Side-chain replacements in a nanobody against a fungal TUDOR domain protein

The target is the hypervirulence associated protein TUDOR domain-containing protein from Eurotiales.

Target sequence, possibly a single domain of the protein: MPAFQTGQRVTYKPVGGRESHTSESVGVIRDVSTHNTTMTGRMVEASQEEPRYEIENEHTRKRSAVKESNILGPAE

Starting nanobody (VHH), numbered sequentially rather than by an antibody scheme: QLQLVESGGGLVQAGGSLRLSCTASGSTYDMGWFRQGPGKEREFVAVILRRSGSTLYVDSVKGRFTISRDNAKNTLYLQMNSLKSEDTAVYYCAAIRSKYGRFNYWGKGTRVTVSS

Predicted structure:
Amino acid sequence: MPAFQTGQRVTYKPVGGRESHTSESVGVIRDVSTHNTTMTGRMVEASQEEPRYEIENEHTRKRSAVKESNILGPAE
Amino acid sequence: QLQLVESGGGLVQAGGSLRLSCTASGSTYDMGWFRQGPGKEREFVAVILRRSGSTLYVDSVKGRFTISRDNAKNTLYLQMNSLKSEDTAVYYCAAIRSKYGRFNYWGKGTRVTVSS
Repeated sequence: MPAFQTGQRVTYKPVGGRESHTSESVGVIRDVSTHNTTMTGRMVEASQEEPRYEIENEHTRKRSAVKESNILGPAE
Repeated sequence: QLQLVESGGGLVQAGGSLRLSCTASGSTYDMGWFRQGPGKEREFVAVILRRSGSTLYVDSVKGRFTISRDNAKNTLYLQMNSLKSEDTAVYYCAAIRSKYGRFNYWGKGTRVTVSS
């Protein structure tokens, strides 16, 4: 079961994982998938156990397909 | 295995306060509160991050809700002040078990009803 839903504004890391020193970003979830699908023009793997999220960065407007573990929480 | 048990929900008048608790049966990584209002999808309310101790809140509760945890008691709290009818929901405690995990552990929820 996905923990997050479309339309939610979240704090996430588009590059690197939760443990990385990369910058946090804020974006809006535009799509959530629990099955293999296309996000950002690429095939991404997804399942109920490992859902995949297409998130649009609110500053750059670029979209990323991320794992749930890259989402830290709601946006401040 | 890991069990999360929420408490503290109830009926309260708008403008009032409630404090929710969630006791975990074992160690956790990040912990958070989600809620689901009538006819709505579940939404993330607040999280407290294990590594940094930082807190994040959904915009609609900023300044009114405070998340905290007591690691000695394995307990997560949500102090809810200045409650509004829009805060009416079932509130769920959720946890990540390890630094690589996702929110796989959920309590059964505690109901909060805010009357006007």

All structures and outcomes described here are computed predictions, and none has been tested by experiment.

1. What does Ile96Gln do in the binder's third antigen-binding loop, CDR3? The variant is predicted to bind more weakly than the starting design, which remains the incumbent, the best design so far. Ile96 only grazes the target's Arg18, and with glutamine the nanobody has no reliable placement on the target. So slight a contact hardly explains the loss, though a polar amide may disturb packing within the loop.

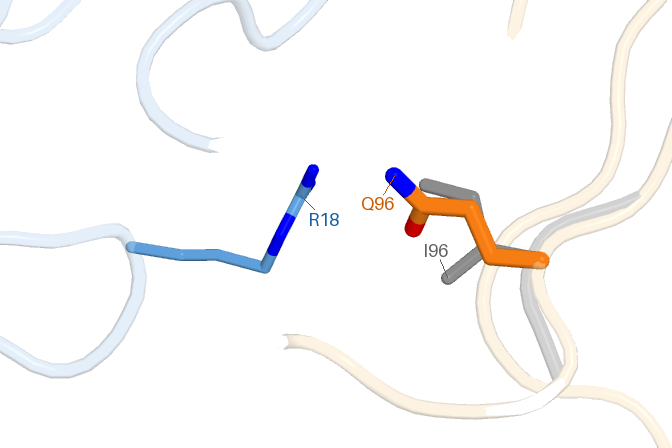
Ile96Gln overlaid on the incumbent's pose near target Arg18, with the old side chain in gray, the new one in orange and target residues in blue. Only one of the repeated predictions is pictured each time, with dashes for its possible hydrogen bonds; only those that persist from model to model count as bonds in the text.

2. How does Leu56Tyr fare at the end of the binder's CDR2? Predicted affinity decreases, and leucine stays. Leu56 rests against the target's Thr11, Leu72, Gly73, Pro74 and Glu76, whereas the tyrosine variant yields no trustworthy complex. A large, rigid ring may fit this surface less well than a compact aliphatic side chain.

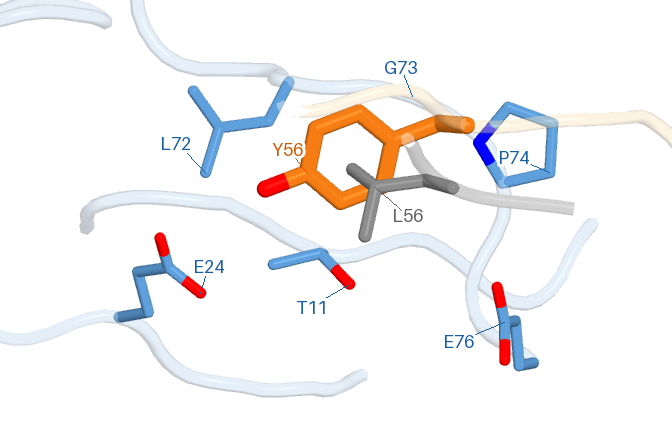
Leu56Tyr with target Thr11, Glu24, Leu72, Gly73, Pro74 and Glu76.

3. What happens when Ile96Tyr puts an aromatic ring into the binder's CDR3? The result is a poorer predicted binder, which is set aside. Its binding mode is too uncertain to show what replaces isoleucine's faint contact with target Arg18. Glutamine and tyrosine are both longer and more polar than isoleucine, suggesting that this position prefers something compact and hydrophobic.

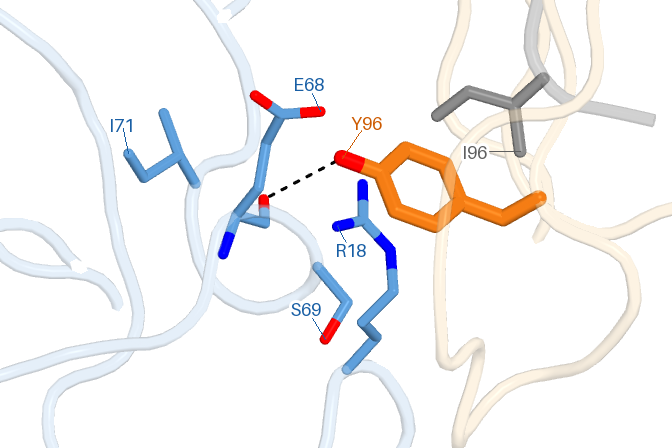
Ile96Tyr with target Arg18, Glu68, Ser69 and Ile71.

4. What is the effect of Arg102Met, also in the binder's CDR3? Predicted affinity falls, so arginine is retained. Arg102 forms a salt bridge with the target's Glu68, hydrogen-bonds to the backbone of Met1 and Glu49, and lies against Glu49, Pro51 and Glu68. The methionine variant cannot be placed with confidence. Methionine is also long and flexible, but lacks the charge and hydrogen-bond donors that seem to suit this acidic patch.

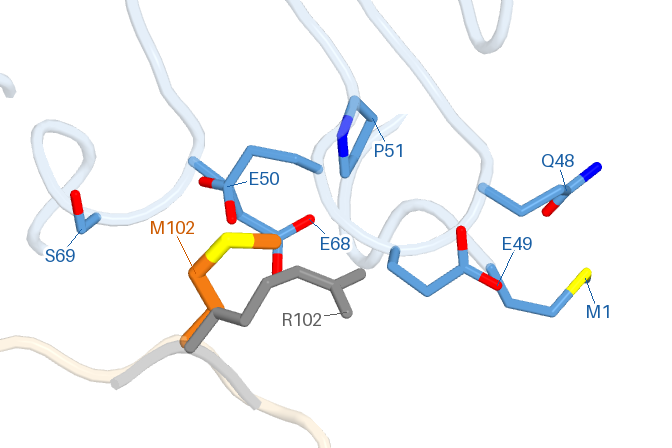
Arg102Met overlaid on the incumbent's pose, with target residues including Met1, Glu49, Pro51 and Glu68.

5. How does the binder respond to Leu56Ile, an exchange between isomers? It is predicted to bind more weakly, and the incumbent stands. Leucine's packing against target Thr11, Leu72, Gly73, Pro74 and Glu76 gives way to a poorly defined complex. Isoleucine is similarly hydrophobic but branches closer to the backbone. Taken with the tyrosine result, this suggests that shape matters at position 56.

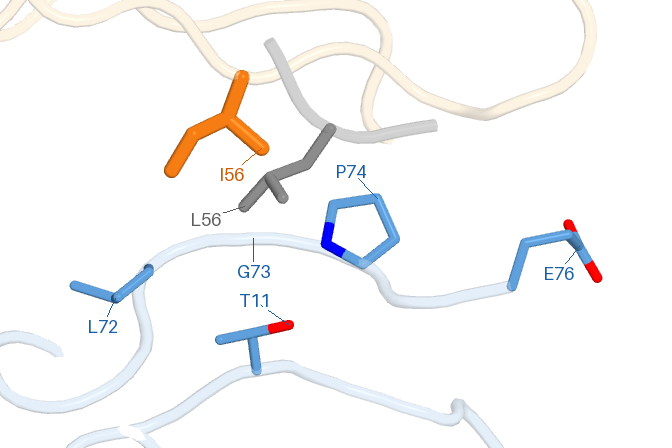
Leu56Ile with target Thr11, Leu72, Gly73, Pro74 and Glu76.

6. What comes of Phe103Leu in the binder's CDR3? This variant is a poorer predicted binder and is dropped. Phe103 makes only light contact with the target's Ala3 and Glu68, and no dependable pose emerges with leucine. A smaller side chain may fall short of a surface that phenylalanine only just reaches.

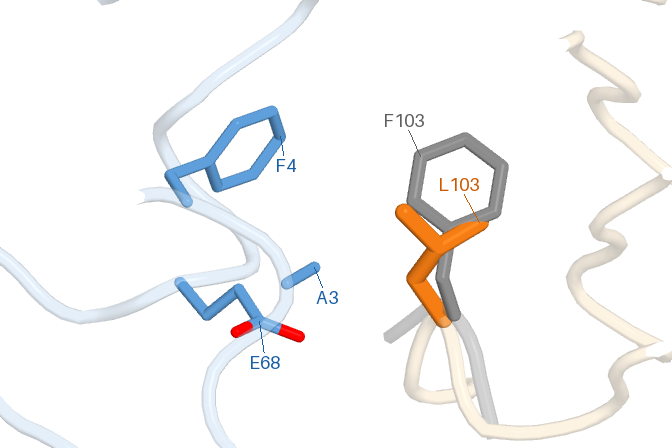
Phe103Leu overlaid on the incumbent's pose, with target Ala3, Phe4 and Glu68.

7. Where does Leu49Pro, in the binder's CDR2, leave the design? Predicted affinity decreases, and the starting design is still the incumbent. Leu49 merely brushes target Leu72, so the contacts say little about why the proline variant has no convincing placement. Proline restricts the backbone and removes an amide hydrogen, which could distort the loop.

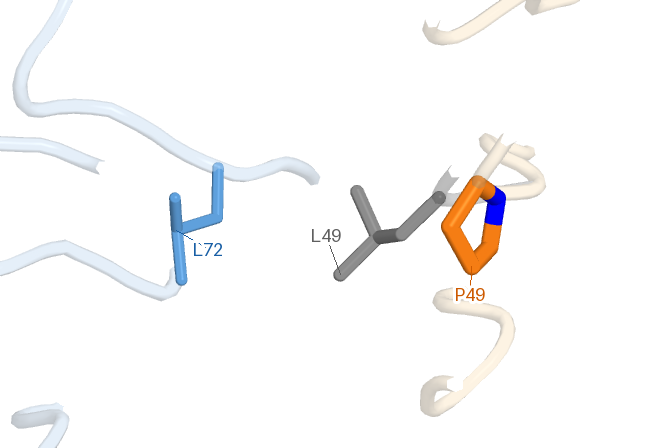
Leu49Pro overlaid on the incumbent's pose near target Leu72.

8. What does Phe103Trp do in the binder's CDR3? The variant is predicted to bind more tightly and becomes the incumbent. Where phenylalanine skimmed the surface, tryptophan packs against the target's Ala3 and Phe4, and its backbone hydrogen-bonds to Glu68. Elsewhere, binder Ile96 settles against target Arg18 and the backbone of binder Gly101 hydrogen-bonds to that same arginine, while binder Lys62 loses its hydrogen bond to the backbone of target Glu76. The larger ring probably fills space that leucine and phenylalanine leave open.

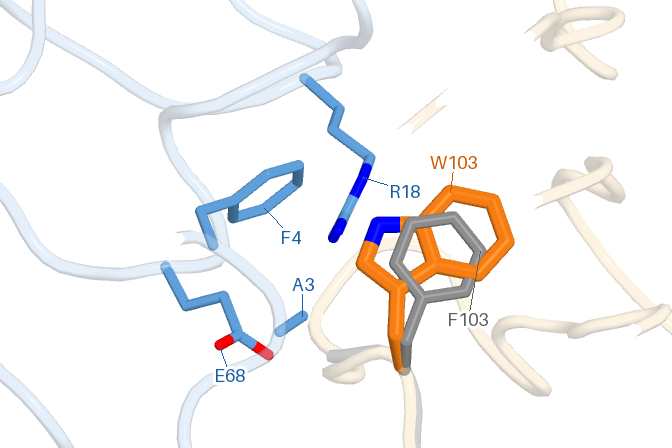
Phe103Trp with target Ala3, Phe4, Arg18 and Glu68.

9. With Trp103 in place, how does Tyr100Asp fare in the same binder loop? Predicted affinity drops sharply, and tyrosine is kept. Tyr100 has only glancing contact with the target's Arg18 and Ser69, yet the aspartate variant cannot be positioned reliably. Those contacts do not account for so large an effect. The ring may support the loop's shape, or a negative charge may be unwelcome here.

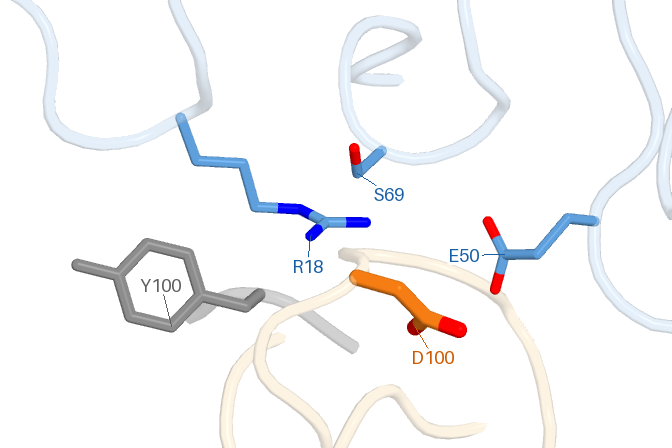
Tyr100Asp overlaid on the incumbent's pose, with target Arg18, Glu50 and Ser69.

10. What happens when Arg102Gly removes a side chain from the binder's CDR3? Predicted affinity is about the same, so the incumbent keeps arginine. Glycine gives up the salt bridge to target Glu68, the hydrogen bonds to Met1 and Glu49 and the surrounding packing, leaving a faint contact with Glu68. Binder Lys99 and Gly101 also lose backbone hydrogen bonds to target Arg18. New contacts may compensate: the binder's Lys99 forms a salt bridge with target Glu19, and its Asp30 and Trp103 pack against target Arg18 and Glu68, respectively.

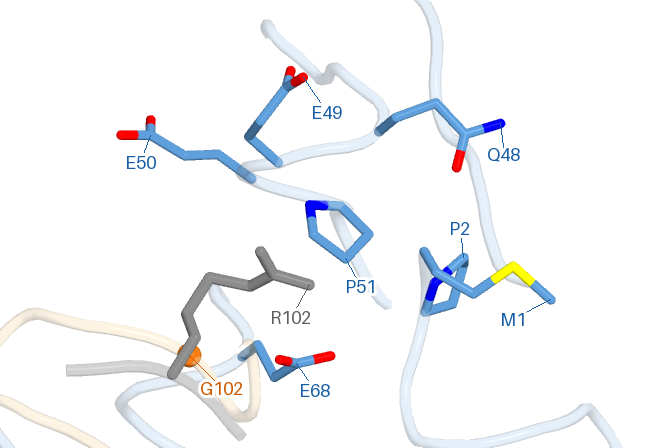
Arg102Gly with target residues including Met1, Glu49, Pro51 and Glu68.

11. What follows from Lys99Glu, a charge reversal in the binder's CDR3? Predicted affinity increases, and the replacement joins Trp103 in the incumbent. Lys99 lay against target Glu19 and hydrogen-bonded through its backbone to target Arg18. Glu99 keeps the packing and instead hydrogen-bonds to the backbone of Glu19, while binder Arg51 loses its own bond to that backbone. A carboxylate can accept a hydrogen bond from a backbone amide, as lysine's side chain cannot, and may also be more comfortable near the positive Arg18.

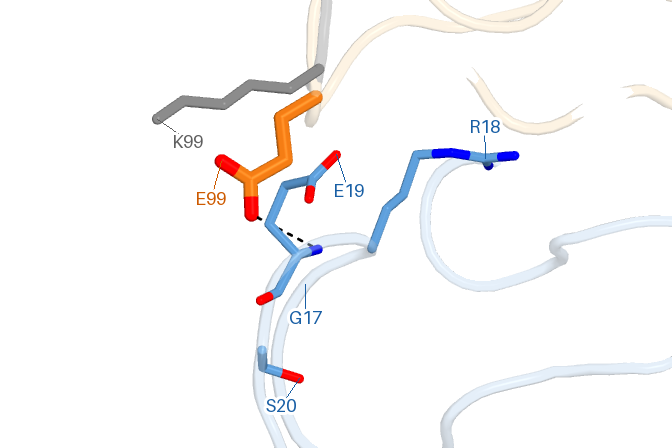
Lys99Glu with target Gly17, Arg18, Glu19 and Ser20.

12. How does Ser54Lys in the binder's CDR2 affect the design? It gives a better predicted binder and is carried forward with Glu99 and Trp103. Serine had no consistent contact with the target, whereas lysine forms a salt bridge with target Glu24. Packing also appears between binder Phe34 and target Phe4, and between binder Val47 and target Gly73 and Pro74. The long, positive side chain seems to reach a partner beyond serine's range, perhaps helping to seat the nanobody's framework.

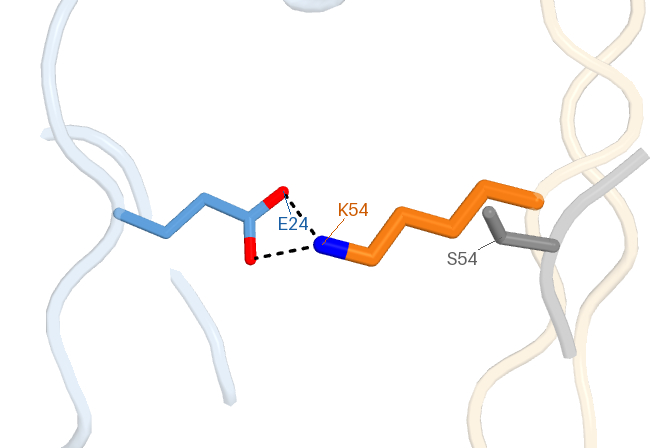
Ser54Lys with target Glu24.

13. What is the outcome of Tyr100Trp in the binder's CDR3? The variant is predicted to bind about as tightly as the incumbent and is not adopted. Tyrosine only grazes target Ser69 in this design, while tryptophan lies against target Gly16 and Gly17. Meanwhile, binder Val47 loses its packing with target Gly73, possibly offsetting the gain. Set beside the aspartate result, this suggests that either large aromatic residue will serve.

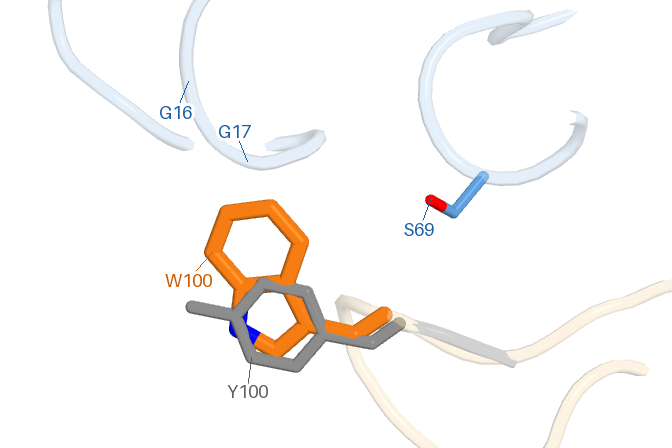
Tyr100Trp with target Gly16, Gly17 and Ser69.

14. What does Arg51Asn do in the binder's CDR2? Predicted affinity is essentially unchanged, and the incumbent stays. Both residues pack against target Glu19, and Asn51 adds a hydrogen bond to it through its own backbone. A positive charge therefore appears dispensable here, despite the acidic neighbor.

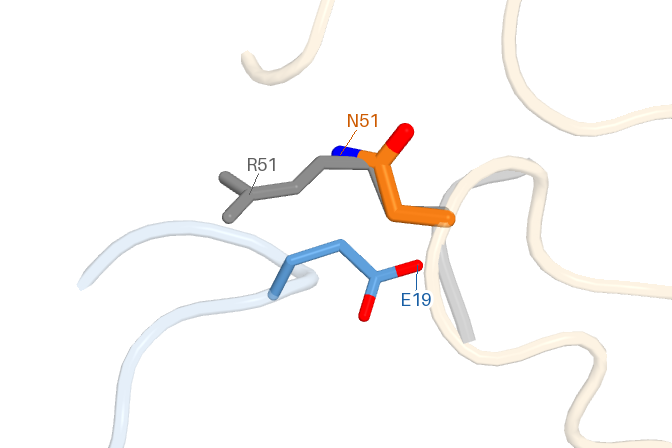
Arg51Asn with target Glu19.

15. And how does Arg51Ser fare at the same binder position? It is predicted to bind more weakly, so arginine remains. Serine hydrogen-bonds to target Glu19 but no longer packs against it. An unfavorable approach between the negative charges of binder Asp30 and target Glu19 also disappears, without rescuing the variant. Arginine and asparagine share the packing that serine lacks, so enough bulk to cover Glu19 may matter more than a hydrogen bond.

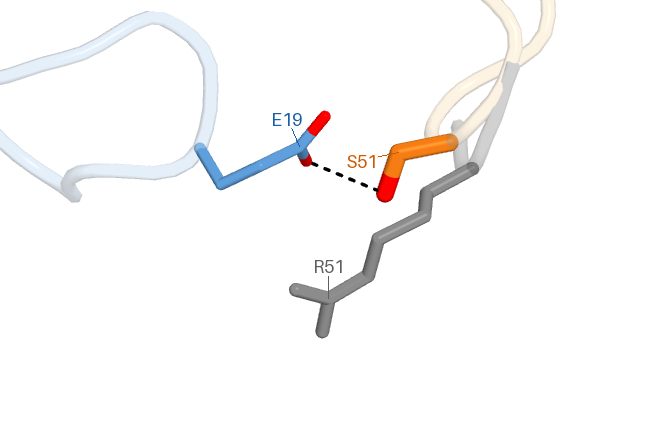
Arg51Ser with target Glu19.

16. What does Arg102Gly do now that the binder also carries Lys54 and Glu99? The variant is a far poorer predicted binder and is rejected. In this incumbent, Arg102 hydrogen-bonds to the backbone of the target's Met1 and Gln48, packs against Pro51 and Glu68, and forms a salt bridge with Glu68, which glycine scarcely reaches. Binder Val47 also loses its packing with target Gly73 and Pro74. The binder's Phe34 and Val58 gain packing with target Ala3 and Pro74, respectively, and its Asn104 hydrogen-bonds to the backbone of target Glu49, but these do not make up the loss. The contrast with trial 10 may arise because Glu99 cannot form the compensating salt bridge that Lys99 made with target Glu19, although no variant separates this from an effect of Lys54.

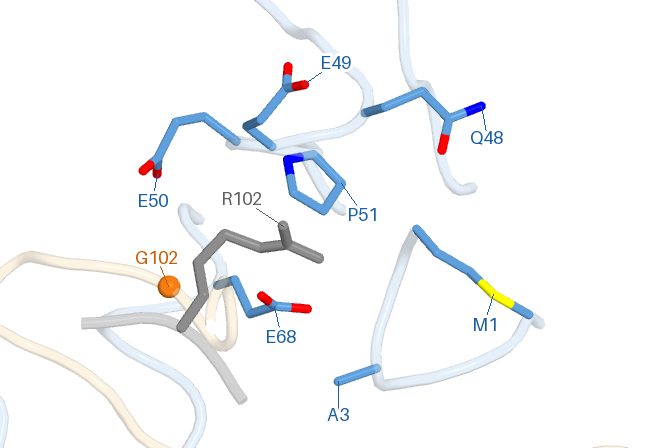
Arg102Gly with target residues including Met1, Ala3, Gln48, Glu49, Pro51 and Glu68.

17. What comes of Asp30Tyr in the binder's CDR1? Predicted affinity decreases greatly, and aspartate is retained. Asp30 forms a salt bridge with target Arg18 while sitting close to the like charge of target Glu19, and the tyrosine variant has no well-defined binding mode. The salt bridge appears to outweigh the repulsion, though tyrosine's bulk could also contribute to the loss.

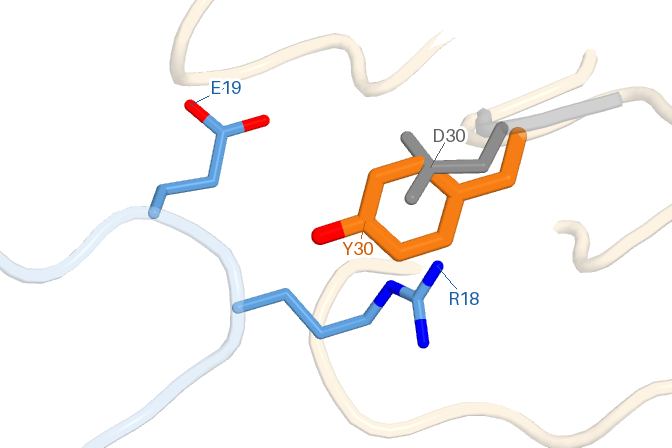
Asp30Tyr overlaid on the incumbent's pose, with target Arg18 and Glu19.

The best design of the series is Ser54Lys/Lys99Glu/Phe103Trp. It is predicted to bind far more tightly than the starting nanobody, and its interface is modelled with confidence.

Its sequence: QLQLVESGGGLVQAGGSLRLSCTASGSTYDMGWFRQGPGKEREFVAVILRRSGKTLYVDSVKGRFTISRDNAKNTLYLQMNSLKSEDTAVYYCAAIRSEYGRWNYWGKGTRVTVSS

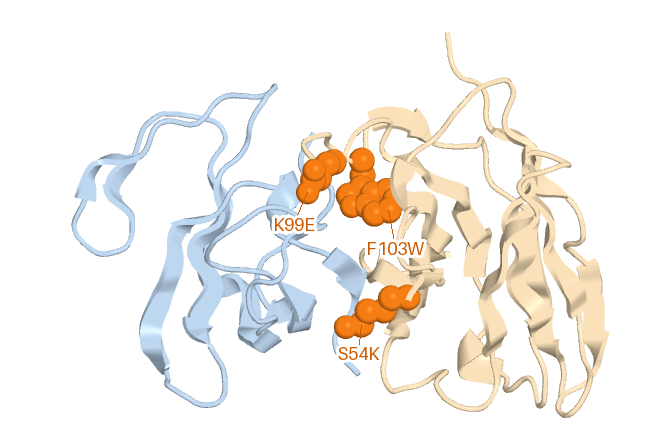
The whole final complex, with the target in pale blue, the binder in pale orange and the side chains of Lys54, Glu99 and Trp103 as orange spheres.

Against this target, the predictions favor a largely hydrophobic contact surface supported by well-placed charges. Tryptophan is the preferred residue of those tried at binder position 103, where it covers the target's Ala3, Phe4 and Glu68. The binder's Phe34, Phe44 and Val47, which were not varied, together cover target Phe4, Gly73 and Pro74, and leucine at position 56 extends the packing toward target Thr11, Leu72 and Glu76.

The favored charge pairs are binder Asp30 with target Arg18, binder Lys54 with target Glu24, and binder Arg102 with target Glu68. Near the target's Arg18 and Glu19, the predictions prefer glutamate to lysine at binder position 99, accept arginine or asparagine at 51, and accept tyrosine or tryptophan at 100.

In the binder, they disfavor tyrosine at 30, proline at 49, serine at 51, isoleucine or tyrosine at 56, glutamine or tyrosine in place of Ile96, aspartate at 100 and leucine at 103. They also favor keeping Arg102: methionine lowers predicted affinity in the starting design, and glycine, though tolerated in one background, lowers it sharply in the best design.